A glutamate on one strand of GTP cyclohydrolase from Undibacterium offers its negative charge to a nanobody, beside a patch of nonpolar side chains. The effects described here, structures and outcomes alike, come from computational prediction and may not reflect real binding.

Target: MHYFLILVNYIRPLSEVDSHLQAHRDFLKTHYDAGHFLMSGARHPRDGGVILAQAPDVDTVAQWMKHDPFSVASVAEYQIIQWQASMSAAGWPLPEQAV

Starting nanobody: QVQLVESGGSLVQPGGSLRLSCAASGRTSGIYVMGWFRQAPGKEREFVAAIYIHSGRTNYADSAKGRFTLSRDNTKNTVYLQMNSLKPDDTAVYYCAASEIYSNRIRPSYMQYWGQGTQVTVSS

Modelled complex:
């Protein structure tokens, strides 16, 4: 299991992106409930979002993102960065490479 | 770091064929995508073809479809671009590129490593 940073890059106007936002949130909830996604939010300026995830490999994350309503509607594209948490604040709630 | 070395660029006549190769060396185990871009004089660098290393999936620009074939040596970190039915419009410096960061679109701004380029000239 590894940590991934998913950069969601909007490629359409915000009005078009926002028309898919609720479906996108429903997609996120499914992955939060499964323990795949740990945290997410919009960027500033609002040109995309960030999702913190855990998965076995990048190909697993890429398969999940194919079903994101933003991807299905072609309003966003992704960069997926693998990283490892080597330091954290005391009591920070990130799971240690989740079982 | 990853180093990329292109070879195979040449002068060819219209309708000719050419095979480019790109060898990756160094810390290559983290590479997710390798591919080819090209830049003609006075133009921006444009996508030609790429392969996702783990899945073997290939993507081609519309200008390359049906004429160019990307392949990979299964025992080496080397990709090949077979270019057939070459046209004067294919004249460019061809760059190999790679990234350790996965992306579902292939753009120059998403690539981390670049070769020095190899000149392809299609002229009678």
């Amino acid at each position: 299991m590894h940590y991934f940073l998913i950069l969601v890059n909007y490629i359409r106007p915000l009005s078009e992106v926002d028309s898919h936002l609720q479906a996108h949130r429903d997609f996120l909830k499914t992955h939060y409930d499964a323990g795949h996604f740990l945290m997410s939010g919009a960027r500033h300026p609002r040109d995309g979002g960030v999702i913190l995830a855990q998965a076995p490999d990048v190909d697993t994350v890429a398969q999940w993102m194919k079903h994101d309503p933003f991807s299905v509607a072609s309003v966003a594209e992704y960069q997926i960065i693998q990283w490892q948490a080597s330091m954290s604040a005391a009591g920070w709630p990130l799971p240690e490479q989740a079982v | 770091q990853v180093q990329l070395v292109e070879s195979g660029g040449s002068l060819v006549q219209p309708g000719g064929s050419l095979r480019l190769s790109c060898a990756a060396s160094g810390r290559t185990s983290g590479i997710y995508v390798m591919g080819w871009f090209r830049q003609a004089p006075g133009k921006e660098r444009e996508f030609v073809a790429a392969i996702y290393i783990h899945s073997g999936r290939t993507n081609y620009a519309d200008s390359a479809k049906g004429r160019f074939t990307l392949s990979r040596d299964n025992t080496k970190n080397t990709v090949y671009l077979q270019m057939n039915s070459l046209k004067p419009d294919d004249t460019a410096v061809y760059y190999c590129a790679a990234s350790e960061i996965y992306s579902n679109r292939i753009r120059p701004s998403y690539m981390q490593y670049w070769g020095q380029g190899t000149q392809v000239t299609v002229s009678s």

Numbering runs sequentially along each chain, without an antibody scheme. The glutamate is the target's Glu77, on a strand that continues through Ile81, near the helical Val58, Asp59 and Ala62. The nanobody's CDR3 loop lies along this strand, with Tyr102 and Asn104 forming backbone hydrogen bonds to it. Each variant mutates the best nanobody so far, called the template, and is compared with it.

## Variant 1: CDR1

Tyr32Gln replaces an aromatic ring that rests on the target's Val58. Predicted engagement of the target intensifies, and the variant becomes the template. Glutamine only grazes Val58, while the binder's Ile101 gains contact with target Gln79, and its Arg107 with Glu77. Removing the ring may let CDR3 settle closer.

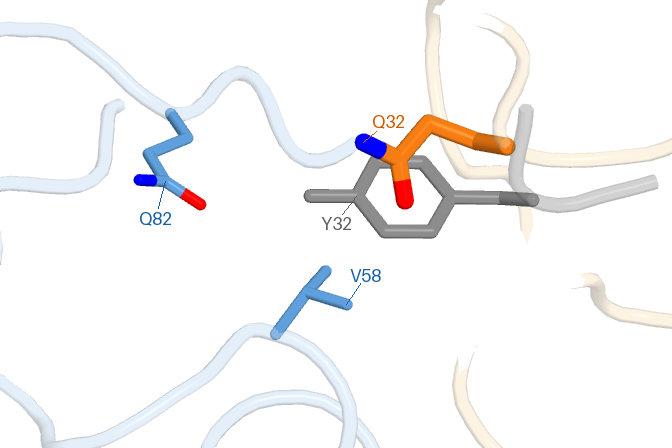
Tyr32Gln near target Val58 and Gln82, with the old side chain gray, the new one orange and target residues blue. Throughout, dashed lines are the polar contacts of just the one model drawn; only those that persist from model to model count as bonds in the text.

## Variant 2: CDR3

Ile101Val + Tyr110Gly shortens two side chains. Ile101 lies against target Gln79 and Ile81; Tyr110 hydrogen-bonds to target Asn9 and Glu77 and rests on Glu77 and Gln79. The pair is predicted to be very detrimental to binding and is dropped. Valine reaches only Gln79, and glycine makes no lasting contact. Lost packing and hydrogen bonds probably both matter, although the mutations cannot be separated.

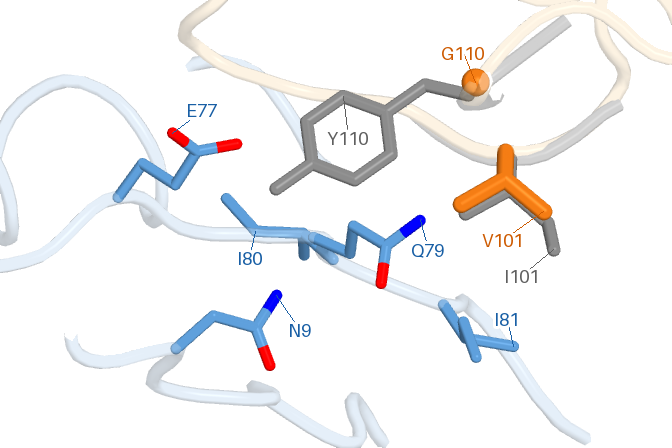
Ile101Val + Tyr110Gly with target Asn9, Glu77 and Gln79 to Ile81.

## Variant 3: CDR2 and CDR3

In His54Ser + Arg57Ser + Glu100Asp + Asn104Leu, His54 starts out hydrogen-bonded to target Asp59 and Asn104 against target Glu77 and Tyr78; the other two lack stable contacts. The binder's modelled hold is about unchanged, so the template stays. Serine keeps the Asp59 bond. Leucine retains the backbone pairing with Tyr78 and trades a side-chain hydrogen bond for packing against target Ala62, Met65 and Ile80, perhaps an even exchange.

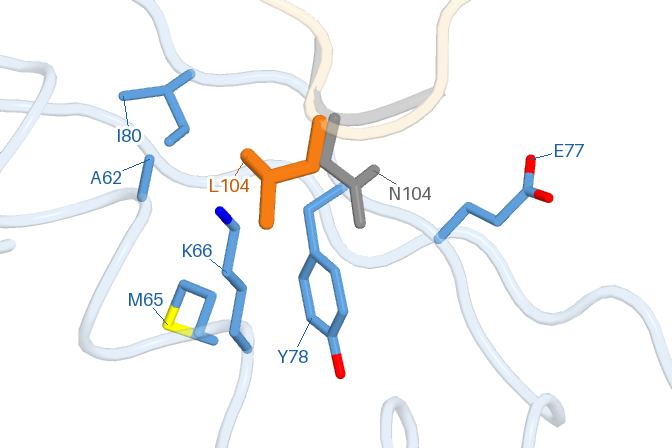
Asn104Leu among target Ala62, Met65, Lys66, Glu77, Tyr78 and Ile80.

## Variant 4: CDR2 and CDR3

Ser55Thr + Tyr102Phe + Ser103Gly + Tyr110Ile alters two serines that skim the target, Tyr110 at target Glu77, and Tyr102, which covers target Val58, Ala62 and Ile80. Predicted engagement wanes sharply, and the variant is discarded. No reliable bound arrangement emerges. Losing Tyr110's hydrogen bonds or loosening the loop with glycine could contribute, but neither is isolated.

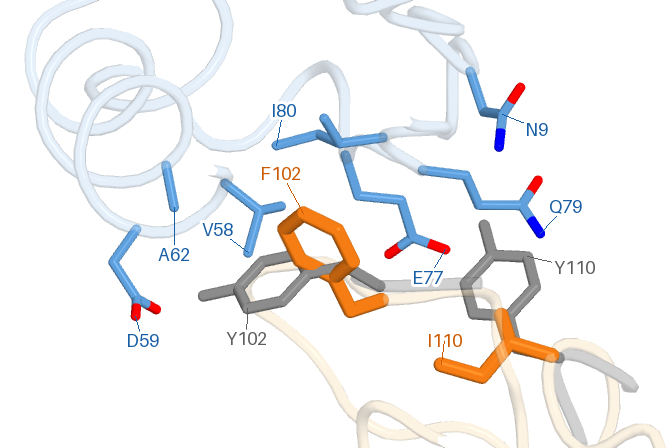
Tyr102Phe and Tyr110Ile, overlaid on the template's pose, near target Asn9, Val58, Glu77 and Ile80.

## Variant 5: all three loops

Gly30Ser + Ser55Gly + Gly56Asp + Asn104Leu changes two glycines without steady contacts, the serine grazing target Asp59, and the asparagine paired with target Tyr78. For predicted binding, the combination is strongly detrimental and is rejected. Leucine again meets target Ala62 and Ile80, and the binder's Arg57 gains a salt bridge to Asp59. Tyr110 loses its bond to target Asn9, but it did so in variant 3 too, so the contacts do not explain the decline.

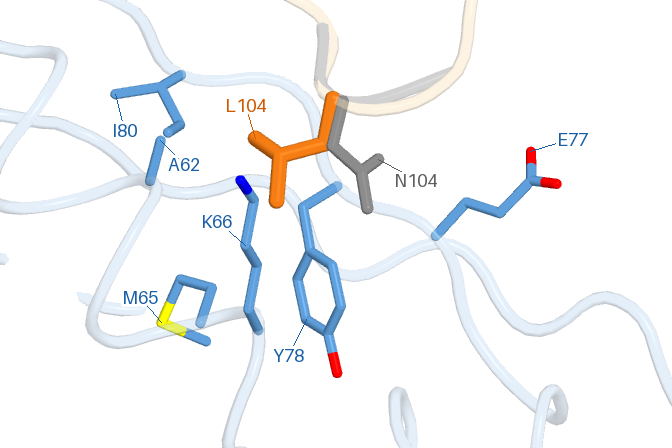
Asn104Leu beside target Ala62, Met65, Tyr78 and Ile80.

## Variant 6: CDR2 and CDR3

His54Ser + Ser109Arg replaces the histidine bonded to target Asp59 and a serine with no regular partner. The binder's hold is predicted to be stronger, and both mutations enter the template. Ser54 preserves the hydrogen bond, while Arg109 joins Arg107 in a salt bridge with target Glu77. The added charge pairing is the likelier cause, though it is not tested alone.

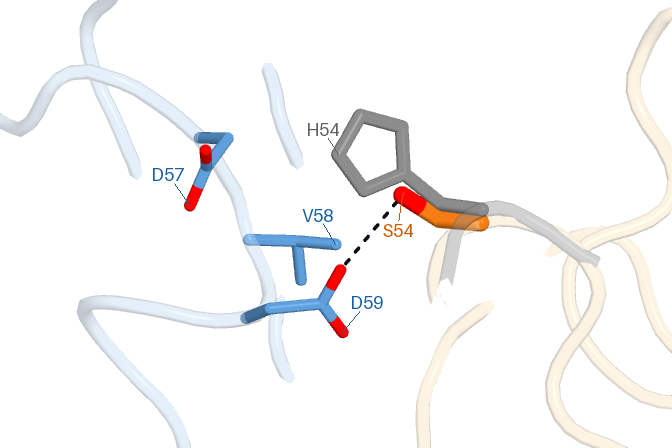
His54Ser beside target Asp57, Val58 and Asp59.

## Variant 7: CDR3

Arg105Lys + Tyr110Lys puts lysine at two positions that lie against target Glu77. Computed engagement falls steeply, and the template is kept. Lys105 still touches Glu77, but Lys110 contacts only target Gln79, and Arg109's salt bridge disappears. Positive charge evidently does not suffice; the tyrosine may help organize the side chains around the glutamate.

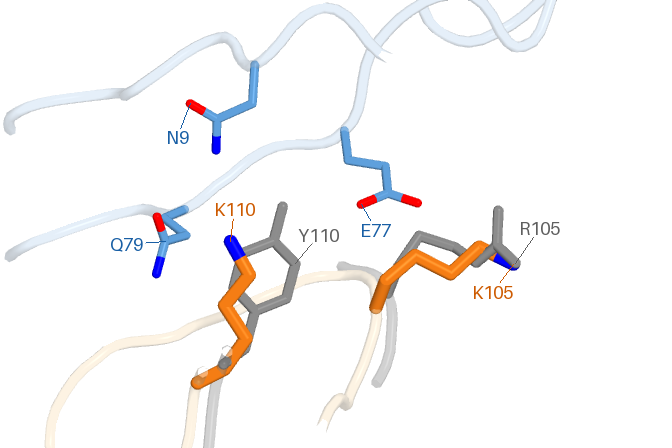
Arg105Lys + Tyr110Lys with target Asn9, Glu77 and Gln79.

## Variant 8: CDR2 and CDR3

Arg57Trp + Ile101Leu removes a positive charge near target Lys66 and reshapes the side chain spanning target Gln79 and Ile81. The pair is expected to harm binding severely and is set aside. Tryptophan finds no consistent partner, and leucine keeps only Ile81. Isoleucine's branching may fit the strand better, but the bulky tryptophan could also be responsible.

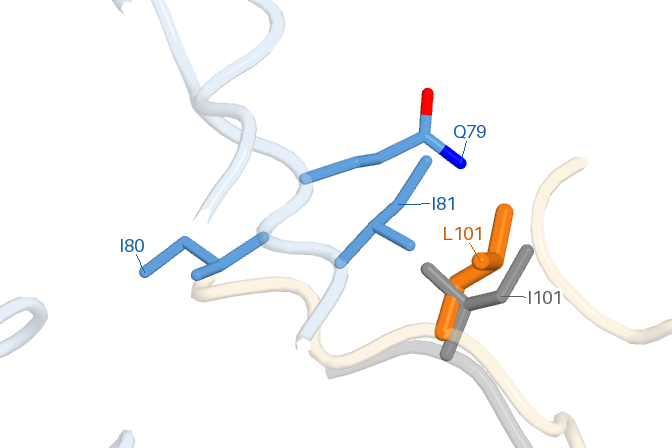
Ile101Leu against target Gln79, Ile80 and Ile81.

## Variant 9: CDR2 and CDR3

Ser54Arg + Tyr102Gln changes the serine bonded to target Asp59 and the ring over target Val58, Ala62 and Ile80. The modelled hold is much weaker, and the variant is not retained. The nanobody can no longer be placed with confidence. Glutamine, smaller and more polar, is plausibly a poor cover for that nonpolar patch.

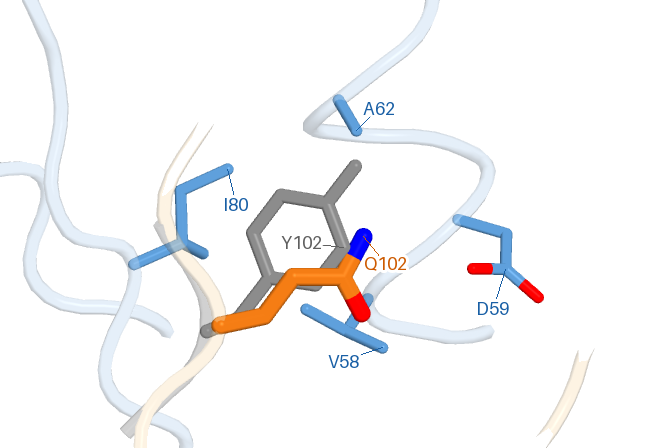
Tyr102Gln with target Val58, Asp59, Ala62 and Ile80.

## Variant 10: CDR2

Ser54Arg alone replaces the same partner of target Asp59. Predicted engagement persists roughly unchanged, and the template keeps serine. Arginine forms salt bridges with target Asp57 and Asp59, whose benefit may be offset by the cost of immobilizing a long, hydrated side chain. This result points to Tyr102Gln as the main liability in variant 9.

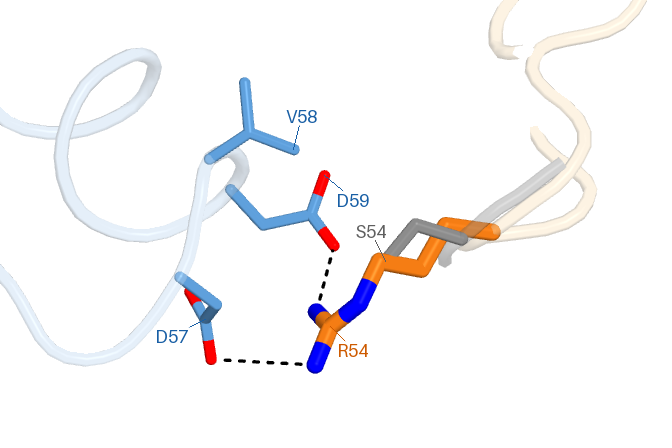
Ser54Arg beside target Asp57, Val58 and Asp59.

## Variant 11: all three loops

Val33Ile + Ser55Asn + Glu100His + Pro108Ala involves three residues without persistent contacts and Ser55, which brushes target Asp59. For binding, the set is predicted to be beneficial, and all four mutations join the template. Asn55 now lies against Asp59 and hydrogen-bonds to it. The longer amide offers a plausible explanation, although the other three mutations could act through loop shape or charge.

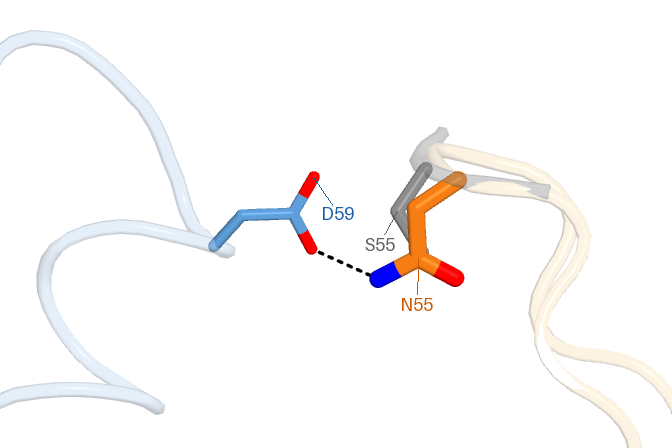
Ser55Asn next to target Asp59.

## Variant 12: CDR3

Arg105Tyr + Arg107Gln removes one arginine resting on target Glu77 and another salt-bridged to it. The predicted hold is far weaker, so both arginines stay. No dependable complex is obtained, consistent with the glutamate needing positive partners.

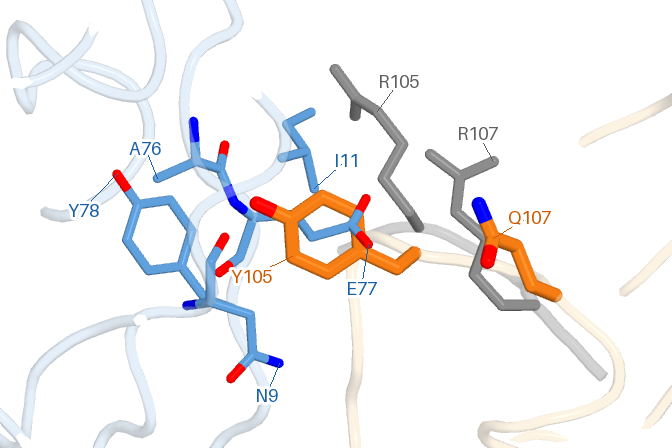
Arg105Tyr + Arg107Gln, overlaid on the template's pose, near target Asn9, Ile11 and Ala76 to Tyr78.

## Variant 13: CDR3

Tyr102Lys alone replaces the ring covering target Val58, Ala62 and Ile80. Modelled engagement wanes drastically, and the mutation is rejected. The binding mode becomes uncertain, and here Tyr102 is isolated as the cause. A flexible, charged chain presumably cannot substitute for a broad ring on this surface.

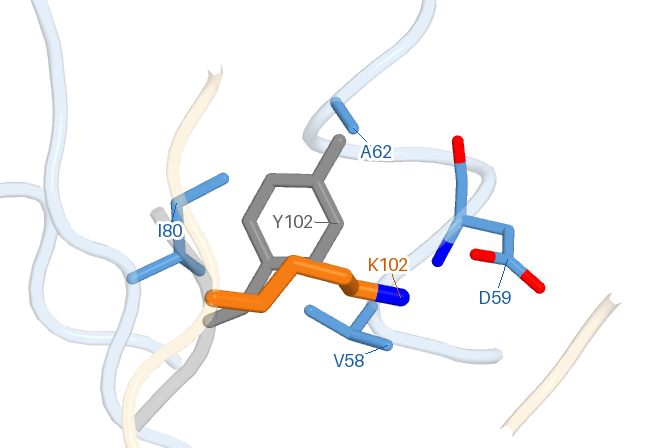
Tyr102Lys, overlaid on the template's pose, with target Val58, Asp59, Ala62 and Ile80.

## Variant 14: CDR2 and CDR3

Ser54His + Asn55Ala + Asn104Ile + Arg109Glu alters both partners of target Asp59, the asparagine on target Tyr78, and an arginine bridging to target Glu77. The expected effect on binding is highly detrimental, and the template stands. Isoleucine packs much as leucine did, but the hydrogen bonds from positions 54 and 55 vanish, as does position 109's salt bridge. Glu109 probably also repels Glu77.

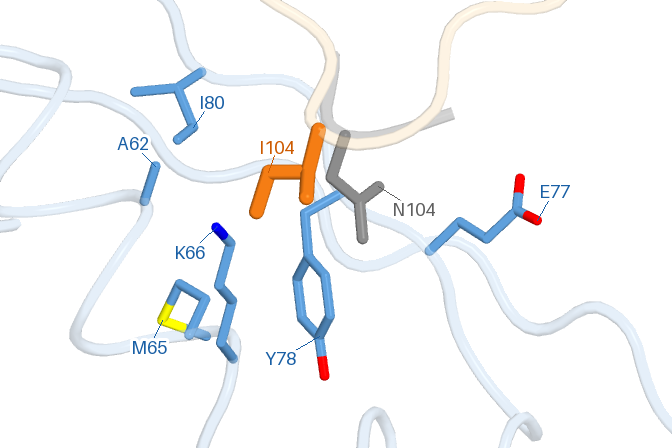
Asn104Ile among target Ala62, Met65, Lys66, Glu77, Tyr78 and Ile80.

## Variant 15: CDR2

Gly56Asp adds a charge where the binder has no sustained contact. The computed hold is essentially unchanged, and glycine is retained. Aspartate makes no contact either, although the binder's Asn55 loses its packing on target Asp59. This mutation alone is therefore unlikely to explain variant 5.

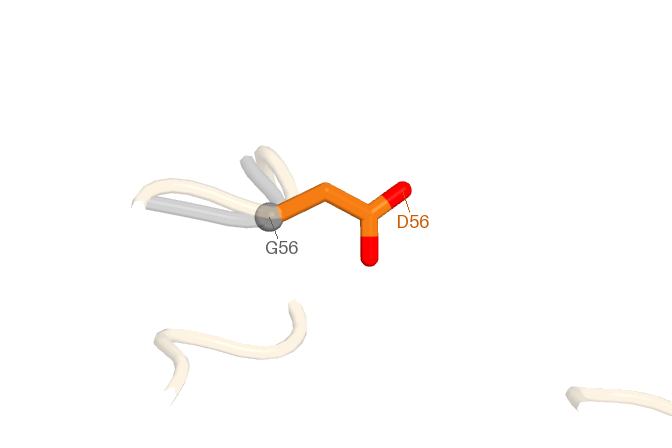
Gly56Asp, with no target residue close enough to be drawn.

## Variant 16: CDR3

Asn104Tyr + Tyr110Lys changes the asparagine bonded to target Tyr78 and the tyrosine bonded to target Asn9 and Glu77. Predicted engagement drops heavily, and neither mutation is kept. No credible docking remains. A ring may crowd position 104, but Tyr110Lys also appears in variant 7 and could account for the loss.

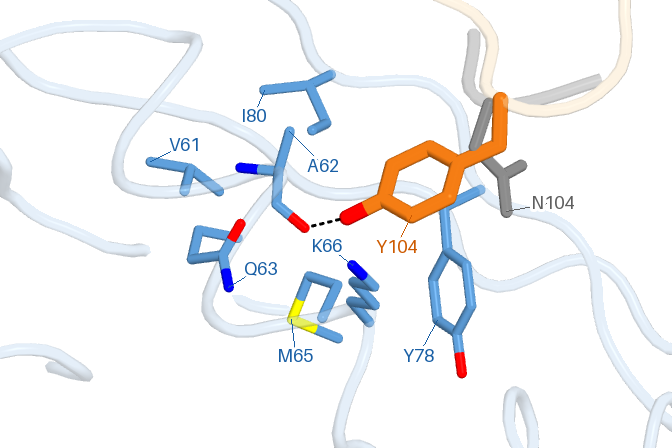
Asn104Tyr near target Ala62, Met65, Lys66, Tyr78 and Ile80.

## Variant 17: CDR3

Arg107Phe + Arg109Gln replaces both arginines salt-bridged to target Glu77. The pair is predicted to be very damaging to binding and is discarded. Phenylalanine still leans on Glu77, while glutamine makes no stable contact. Mere packing apparently cannot replace charge pairing here.

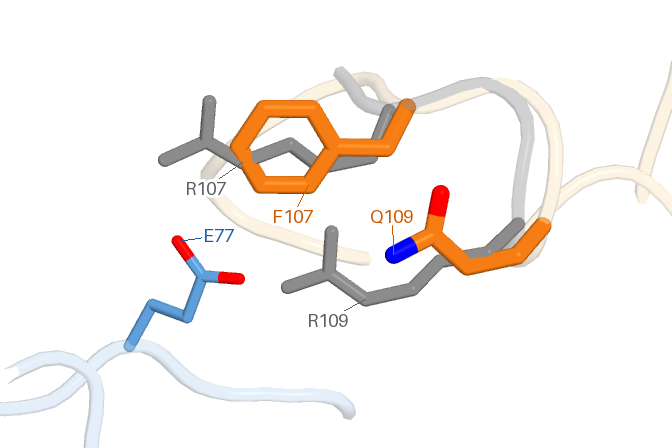
Arg107Phe + Arg109Gln around target Glu77.

## Variant 18: CDR2 and CDR3

Asn55Asp + Tyr102Arg + Arg107Ile + Arg109Thr changes a partner of target Asp59, the ring on the nonpolar patch, and both bridges to target Glu77. The predicted hold is greatly weakened, and the template is unchanged. No trustworthy placement results. Like charges near Asp59, the missing ring and the lost arginines could each contribute.

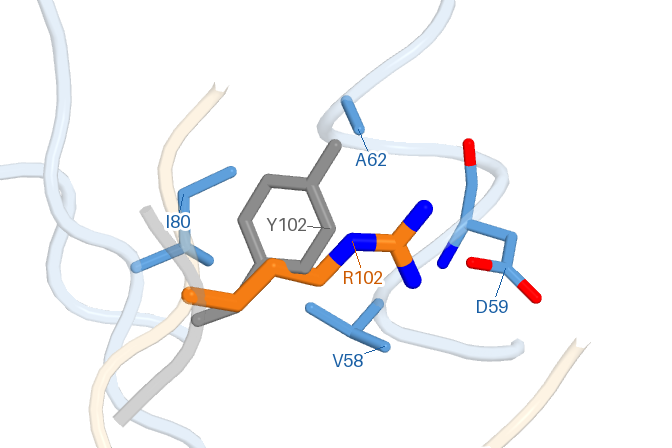
Tyr102Arg, overlaid on the template's pose, with target Val58, Asp59, Ala62 and Ile80.

## The resulting design

The best design is variant 11, carrying Tyr32Gln + Val33Ile + His54Ser + Ser55Asn + Glu100His + Pro108Ala + Ser109Arg. It is predicted to bind far better than the starting nanobody, with a confidently modelled interface.

Final nanobody: QVQLVESGGSLVQPGGSLRLSCAASGRTSGIQIMGWFRQAPGKEREFVAAIYISNGRTNYADSAKGRFTLSRDNTKNTVYLQMNSLKPDDTAVYYCAASHIYSNRIRARYMQYWGQGTQVTVSS

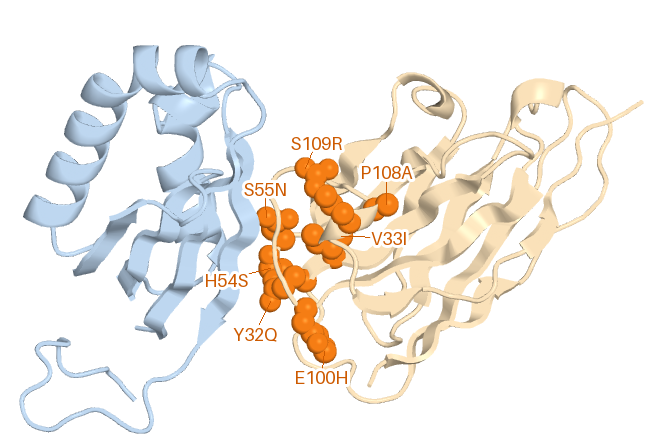
The final complex, with the target pale blue, the binder pale orange and side chains that differ from the start as orange spheres.

The predictions favor a CDR3 that pairs its backbone with target Tyr78 and Ile80 and lays Tyr102 over target Val58, Ala62 and Ile80. Around target Glu77, they favor arginines at binder positions 105, 107 and 109, together with Tyr110, which also reaches target Asn9. Isoleucine at 101 suits the strand, and asparagine at 104 suffices, with leucine tolerated in one combination. Target Asp59 is well served by the hydrogen-bond donors Ser54 and Asn55, with no net gain from arginine at 54, and position 32 prefers glutamine to tyrosine.

The predictions disfavor charged or smaller polar replacements for Tyr102, removal of the arginines around Glu77, and acidic residues facing the target's carboxylates at positions 55 or 109. Every variant lacking Tyr110 also fares far worse, although that inference, like those on the arginines and acids, rests on combined mutations.